Biochemist: How does a small protein grip a site that mixes strand backbone, acidic side chains and hydrophobic patches? That is the problem posed by this bacterial methyltransferase domain-containing protein.

The target sequence is: MQREQWDQRYSNPGLIYGEEPNRFLVEAAHHLPHGPILSLGEGEGRNALYLAGLGFDLLAVDQSSVGLVKAVQRAESSGLTLQTQVVDLKYFPIEPRSWAGILSIFCHLPAELRRDVHARVVAGLRPGGVFILEAYTPQQLGRGTGGPSDRSMLVSAFDLESELVGLEFLHCAELEREVIEGTHHTGMAHVVQLIARKPL

The starting minibinder is: ESKVRYFYRFTIPPEPGLGDKVVEAERPGGALEAEARRRPDGTVRLRLMVEVPADVSRDERREAVEEALRRPGVTEEVAIELL

Backbone model:
Amino acid sequence: MQREQWDQRYSNPGLIYGEEPNRFLVEAAHHLPHGPILSLGEGEGRNALYLAGLGFDLLAVDQSSVGLVKAVQRAESSGLTLQTQVVDLKYFPIEPRSWAGILSIFCHLPAELRRDVHARVVAGLRPGGVFILEAYTPQQLGRGTGGPSDRSMLVSAFDLESELVGLEFLHCAELEREVIEGTHHTGMAHVVQLIARKPL
Amino acid sequence: ESKVRYFYRFTIPPEPGLGDKVVEAERPGGALEAEARRRPDGTVRLRLMVEVPADVSRDERREAVEEALRRPGVTEEVAIELL
């Protein structure tokens, strides 16, 4: 998704403070160790705010300033602190061995960039650190219920195995489920879900 | 008729009779794929994909994985700590 399309999506006045966090993240959050959490492609902050409300310290990064501005406003309205940075992930350094957790929840990247970012994720986790991901798979193409039309931005379990060498996979599944991302699309989508941990 | 594909990776201690192989099968609940490869230290890396109906319980999923591990060339002694 190009930056302008991403910004337009996050400018929708209907995407609102109080929308629920990603349901897979809620189920997976108990795997997160204490420590700093990096959220890639966070958007308007529904996931980061959920975790901040649980006491986690987050840095949320996104290419779109519009989404992150709303995320900060929502954090302030809730009495929460959320650090943000507007950045293109091509240029964002993930400091090695620094993160207790990293999130990539529907963070759509072309395959070449995704491989590079995932290598940085592996390096950036502390020992015992956890990576949580949900993304659309290639079976999503043509469903009309969301996700990028660019095949290179779709992710399989096989892609994750090759891109996240060095992590233990605690959970890796491909499935259909109802996905709601902001005000775009309700309906059945085909996704991959991953919980992975860096060895001690 | 929704299905879920679960992907697992195990490292199994050295065992006579285990070697590189690929197993593909159909089962009442969905597809099964397993790939075993012997590493230089003699341990075996096992990749497993188990497809089950979306409405199966965690216990039923565990049973499907354990059944898959009992197929030829995989010892039943593998301890499984599912998520």

Structural biologist: The binder lays its first strand alongside the target's Cys172 and Glu174, pairing backbone to backbone. All structures and binding outcomes here are computed predictions, not measurements.

Biochemist: What happens on mutating the binder's tyrosine 8 to tryptophan, in that strand?

Structural biologist: It scores below the starting design. Neither ring holds a steady target contact. Binder Arg9 gains a hydrogen bond to the target's Glu161 backbone, but binder Tyr6 leaves target His171. Tyrosine stays.

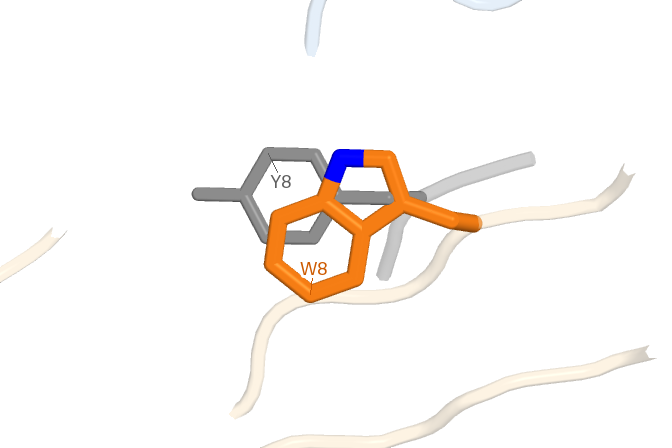
Tyrosine 8 to tryptophan, with the old side chain gray and the new orange; target residues, otherwise blue, are too distant to appear. The close-ups each come from a single predicted structure, whose polar contacts are dashed; a bond that most other predictions lack is treated as absent in the text.

Biochemist: And proline 72 to valine, in the helix?

Structural biologist: The predicted effect is strongly positive, and this becomes the working design. Neither residue contacts the target, though binder Leu83 gains target His31 while binder Tyr6 loses target His171. Valine restores the backbone NH that proline lacks, so it may help through the fold.

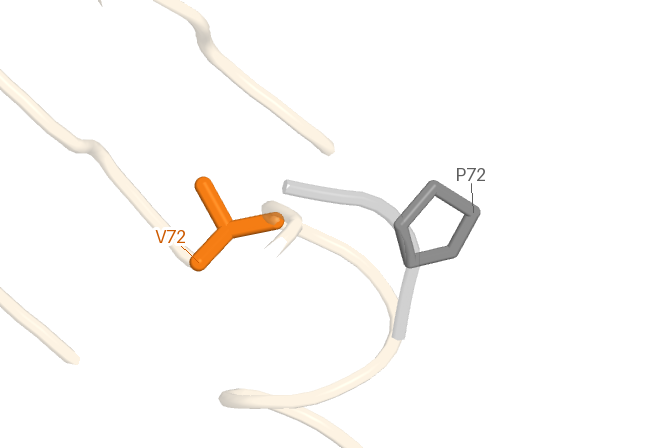
Proline 72 to valine, with the old binder overlaid on the new pose and no target residue nearby.

Biochemist: What about arginine 47 to tyrosine, in the fourth strand?

Structural biologist: That is predicted to be very damaging. Arginine forms a salt bridge with target Glu161. Tyrosine hydrogen-bonds to that glutamate and touches target Phe158, but the missing positive charge probably matters more. Binder Leu83 also loses some packing.

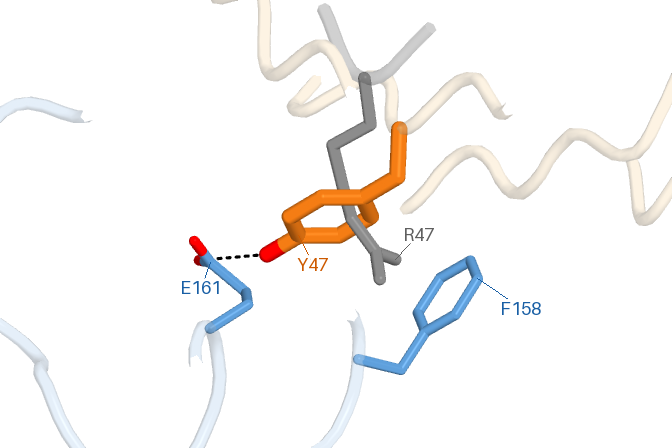
Arginine 47 to tyrosine, beside target Phe158 and Glu161.

Biochemist: How does leucine 83 to valine fare, at the binder's C-terminus?

Structural biologist: It is predicted to be tolerated, without gain, so leucine stays. Both rest against target His31, Leu170 and His171, suggesting that a smaller aliphatic group covers this patch adequately.

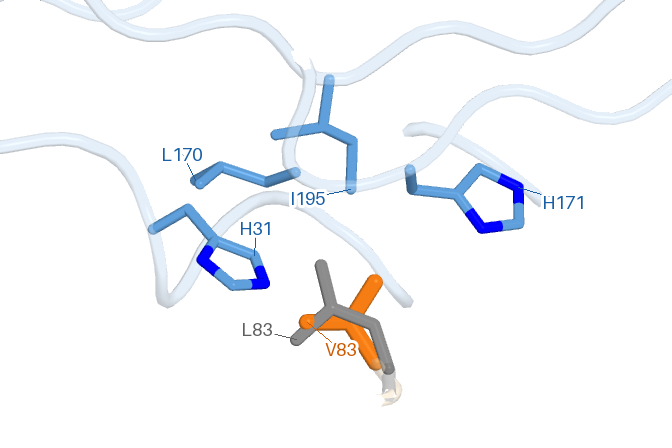
Leucine 83 to valine, among target His31, Leu170, His171 and Ile195.

Biochemist: What does tyrosine 8 to tryptophan do with Val72 present?

Structural biologist: Now it scores above the working design and is kept. Where tyrosine has no steady partner, tryptophan hydrogen-bonds to the target's Leu170 backbone. Binder Arg5 gains a salt bridge with target Glu174, and binder Tyr6 regains target His171, although binder Leu83 loses target His31 and Leu170. Val72 may subtly alter how the strand sits, giving the same mutation a different result.

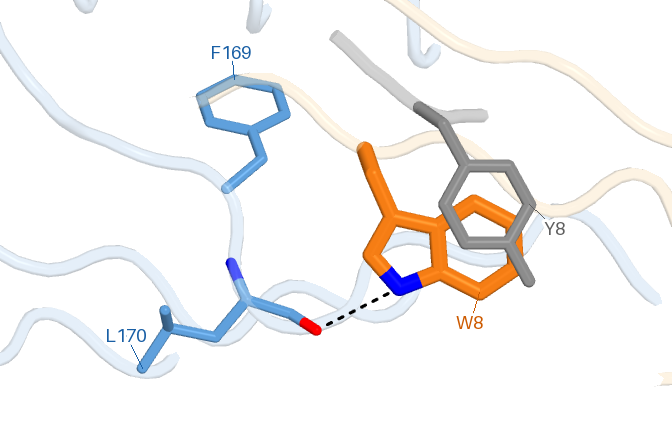
Tyrosine 8 to tryptophan, near target Phe169 and Leu170.

Biochemist: Suppose a variant combines glycine 19 to serine, valine 65 to isoleucine and glutamate 76 to glutamine?

Structural biologist: The predicted effect is neutral, and the set is not adopted. These loop and helix positions lack steady target contacts before and after. Only the packing of binder Arg5 against target Glu174 is lost.

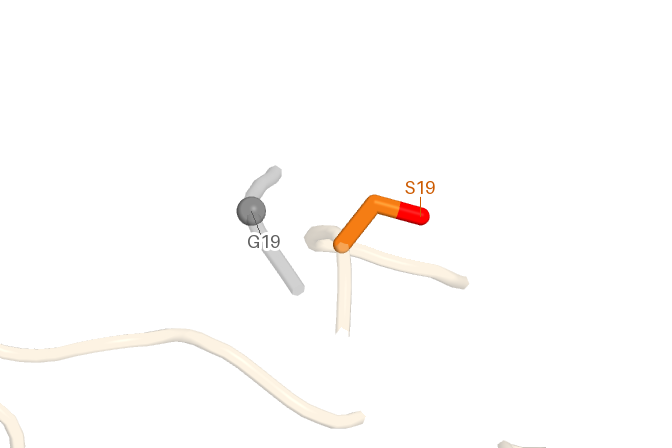
Glycine 19 to serine, with no target residue close enough to show.

Biochemist: And phenylalanine 7 to leucine, arginine 9 to glutamate and phenylalanine 10 to valine?

Structural biologist: Together they score far below the working design. Binder Phe7 normally lies against target Ala157, Cys172 and Glu174, Arg9 hydrogen-bonds to the target backbone at Glu161, Leu164 and Leu167, and Phe10 touches target Glu168. In the variant the strand slides: Leu7 meets target Ala173, Glu9 pairs with target Glu174 through the backbone, and Val10 reaches target His190. A glutamate side chain cannot donate to backbone carbonyls as arginine does, a plausible cause, though no single mutation can be blamed.

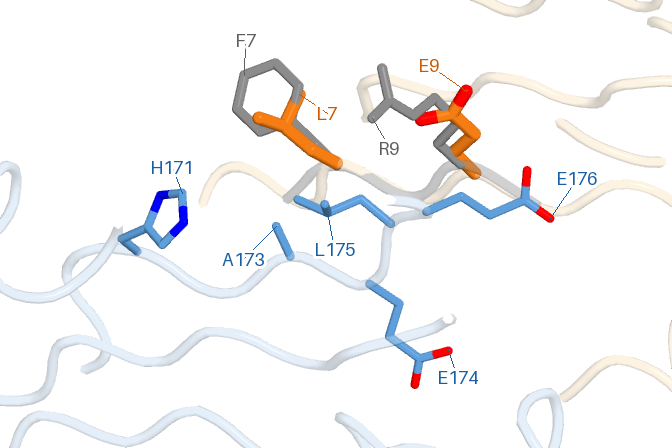
Arginine 9 to glutamate and phenylalanine 7 to leucine, with the old binder overlaid on the new pose, near target Ala173, Glu174 and Leu175.

Biochemist: What of glutamate 66 to arginine, in the helix?

Structural biologist: The predicted effect is strongly negative. Neither side chain engages the target, yet binder Arg5 loses its salt bridge to target Glu174, and binder Trp8 its bond to target Leu170. The charge reversal presumably acts indirectly.

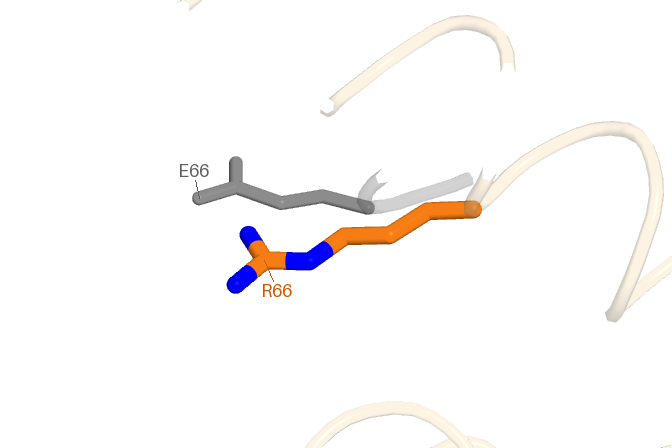
Glutamate 66 to arginine, with no target residue in range.

Biochemist: How about leucine 83 to phenylalanine?

Structural biologist: It is predicted to be highly damaging. Leucine at this stage touches target His171, while the ring also reaches target Phe24, Glu27, Ala28 and Ile195. However, binder Trp8 loses its hydrogen bond, and binder Arg5 and Arg47 lose packing. Accommodating a bulky end may disturb the rest of the interface.

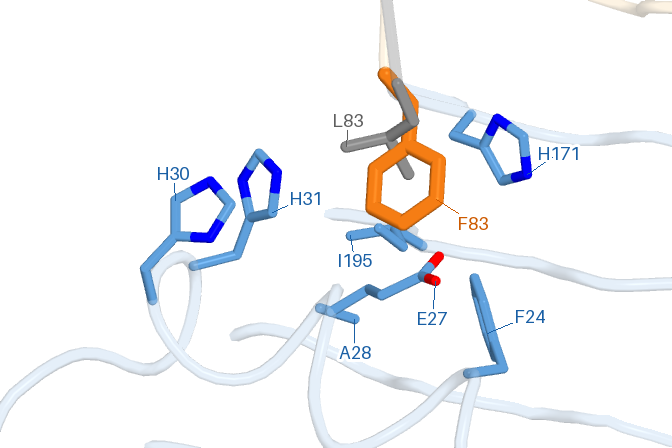
Leucine 83 to phenylalanine, among target Phe24, Glu27, Ala28, His171 and Ile195.

Biochemist: And arginine 61 to leucine?

Structural biologist: It scores level with the working design and is not taken up. This helix position has no steady target contact with either side chain, and the interface is unchanged.

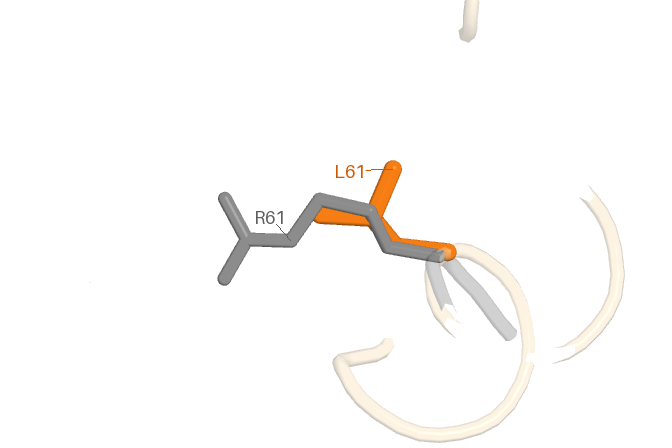
Arginine 61 to leucine, with no target residue nearby.

Biochemist: What follows from phenylalanine 7 to methionine, tryptophan 8 to alanine and arginine 9 to histidine?

Structural biologist: That variant scores below the working design. Backbone pairing with target Cys172 and Phe169 survives, and Met7 settles against target Ala157, Phe158 and Glu161. But Ala8 only grazes the target, losing the bond to its Leu170, and His9 lacks arginine's bonds to the target backbone at Glu161, Leu164 and Leu167. Shorter reach may be the cost, although the effects cannot be separated.

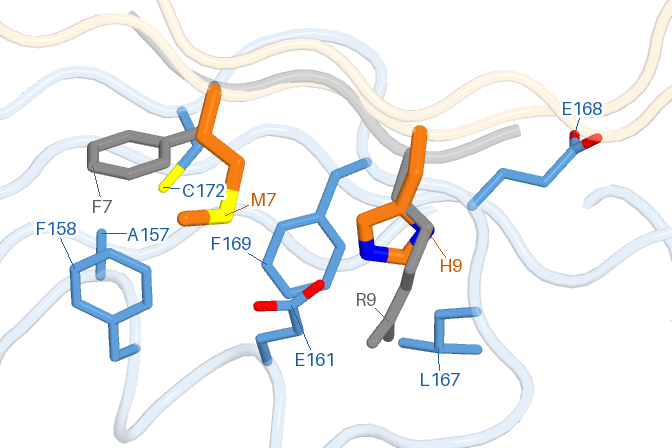
Arginine 9 to histidine and phenylalanine 7 to methionine, near target Ala157, Phe158, Glu161, Phe169 and Cys172.

Biochemist: What about serine 2 to glutamate, tryptophan 8 to tyrosine and valine 50 to proline?

Structural biologist: The predicted effect is large and negative. The binder shifts, position 2 gives up its faint contact with target Glu176, and position 8 loses its bond to target Leu170. Position 50 contacts no target residue either way, but proline could disrupt the fourth strand. Any of these may contribute.

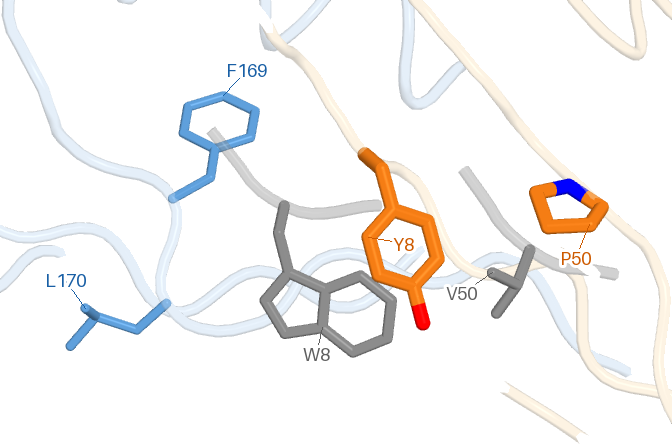
Tryptophan 8 to tyrosine and valine 50 to proline, with target Phe169 and Leu170.

Biochemist: And valine 65 to isoleucine alone?

Structural biologist: It scores far below the working design. Neither residue meets the target, but hydrogen bonds vanish between binder Trp8 and target Leu170, and between binder Glu81 and target His30. The contacts do not explain why it is tolerated alongside Ser19 and Gln76.

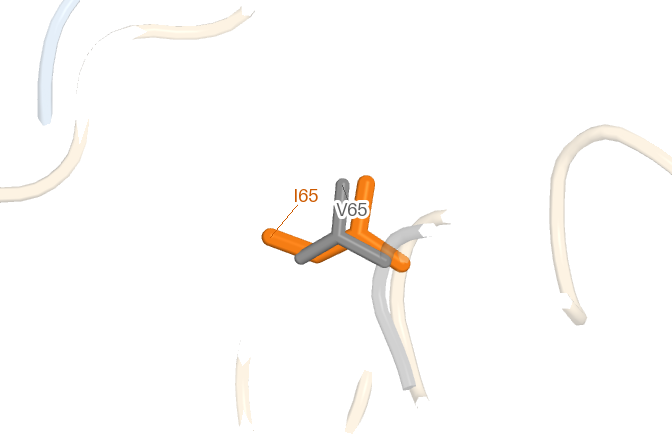
Valine 65 to isoleucine, with no target residue close enough to draw.

Biochemist: How do lysine 3 to glutamine, phenylalanine 10 to methionine and glutamate 81 to arginine fare?

Structural biologist: The combination is predicted to be severely damaging. Position 3 merely brushes the target either way. Met10 loses the ring's contact with target Glu168, Arg81 loses glutamate's hydrogen bond to target His30, and binder Leu83 leaves target His171. A loosened binder tail may be part of the reason.

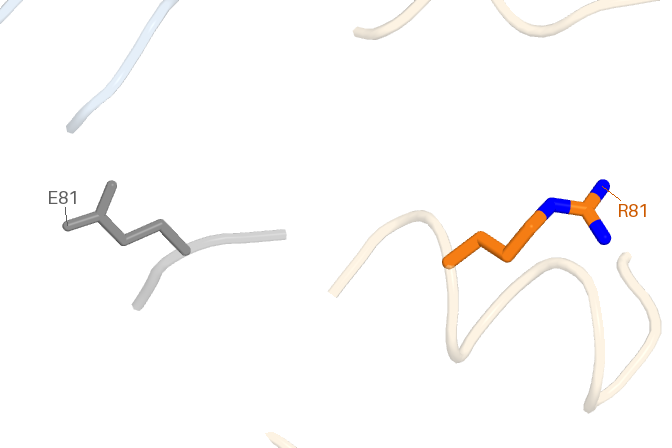
Glutamate 81 to arginine, with the old binder overlaid on the new pose and no target residue in range.

Biochemist: What does leucine 83 to tyrosine do?

Structural biologist: Its predicted effect is strongly negative. Tyrosine keeps leucine's contact with target His171, adds target Ile195 and hydrogen-bonds to target His31, but binder Arg5 and Phe7 stop packing against target Glu174. As with phenylalanine, local gains seem to come at the strand's expense.

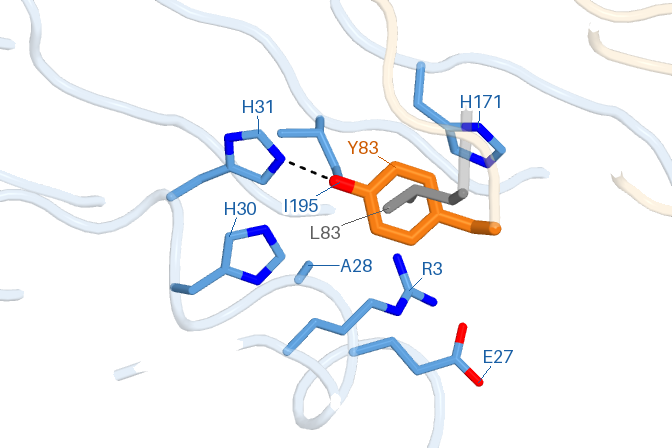
Leucine 83 to tyrosine, near target His31, His171 and Ile195.

Biochemist: And arginine 61 to leucine, valine 65 to isoleucine and glutamate 76 to glutamine together?

Structural biologist: This set is predicted to be advantageous and joins the working design. None of these positions has a steady target contact before or after, so the contacts offer no explanation. Since Leu61 alone is neutral and Ile65 alone very damaging, context appears to matter; Gln76 is never seen alone.

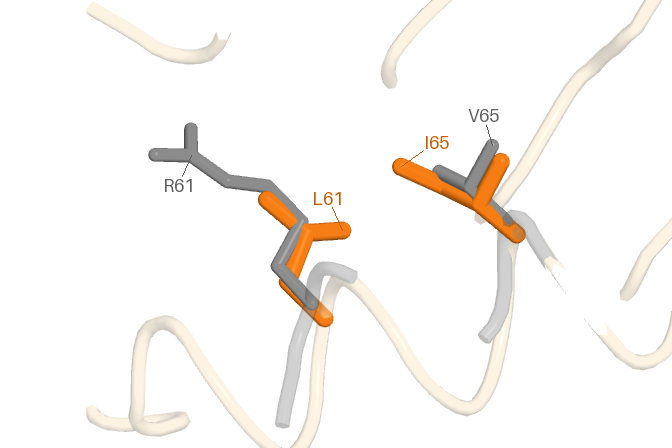
Arginine 61 to leucine and valine 65 to isoleucine, with no target residue nearby.

Biochemist: What about phenylalanine 10 to tyrosine?

Structural biologist: It is predicted to be tolerated, with no benefit, so phenylalanine stays. The ring trades target Glu168 for target Leu170, apparently an even exchange.

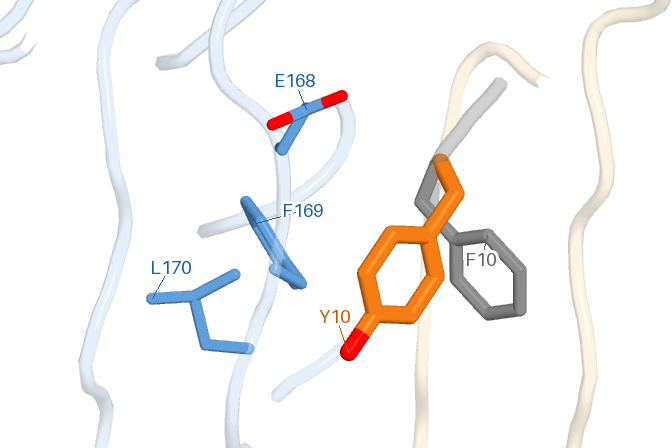
Phenylalanine 10 to tyrosine, beside target Glu168, Phe169 and Leu170.

Biochemist: Which design comes out best overall?

Structural biologist: The one carrying Trp8, Leu61, Ile65, Val72 and Gln76. It scores far above the start, and its interface is confidently predicted.

Its sequence is: ESKVRYFWRFTIPPEPGLGDKVVEAERPGGALEAEARRRPDGTVRLRLMVEVPADVSRDELREAIEEALRRVGVTQEVAIELL

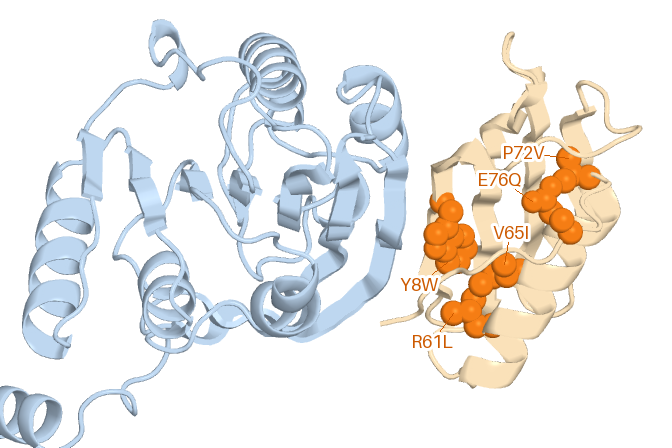
The final complex, with the target pale blue, the binder pale orange and side chains that differ from the start as orange spheres.

Biochemist: So what does this target want from a binder?

Structural biologist: The predictions favor a strand paired with the target backbone at Phe169, Cys172 and Glu174. Along it, binder Val4, Tyr6 and Phe7 supply hydrophobic packing, and position 10 accepts phenylalanine or tyrosine. Trp8, with Val72 present, bonds to target Leu170. Arginines suit binder positions 5 and 47, opposite target Glu174 and Glu161, and position 9, where a long donor reaches the target backbone. In the binder's tail, they favor Glu81 facing target His30, and leucine or valine at 83.

They argue against aromatic rings at 83, tyrosine at 47, arginine at 66 and wholesale changes to the pairing strand. Positions away from the interface, such as 65 and 72, can strongly alter predicted binding, so each mutation is best judged in the sequence that will carry it.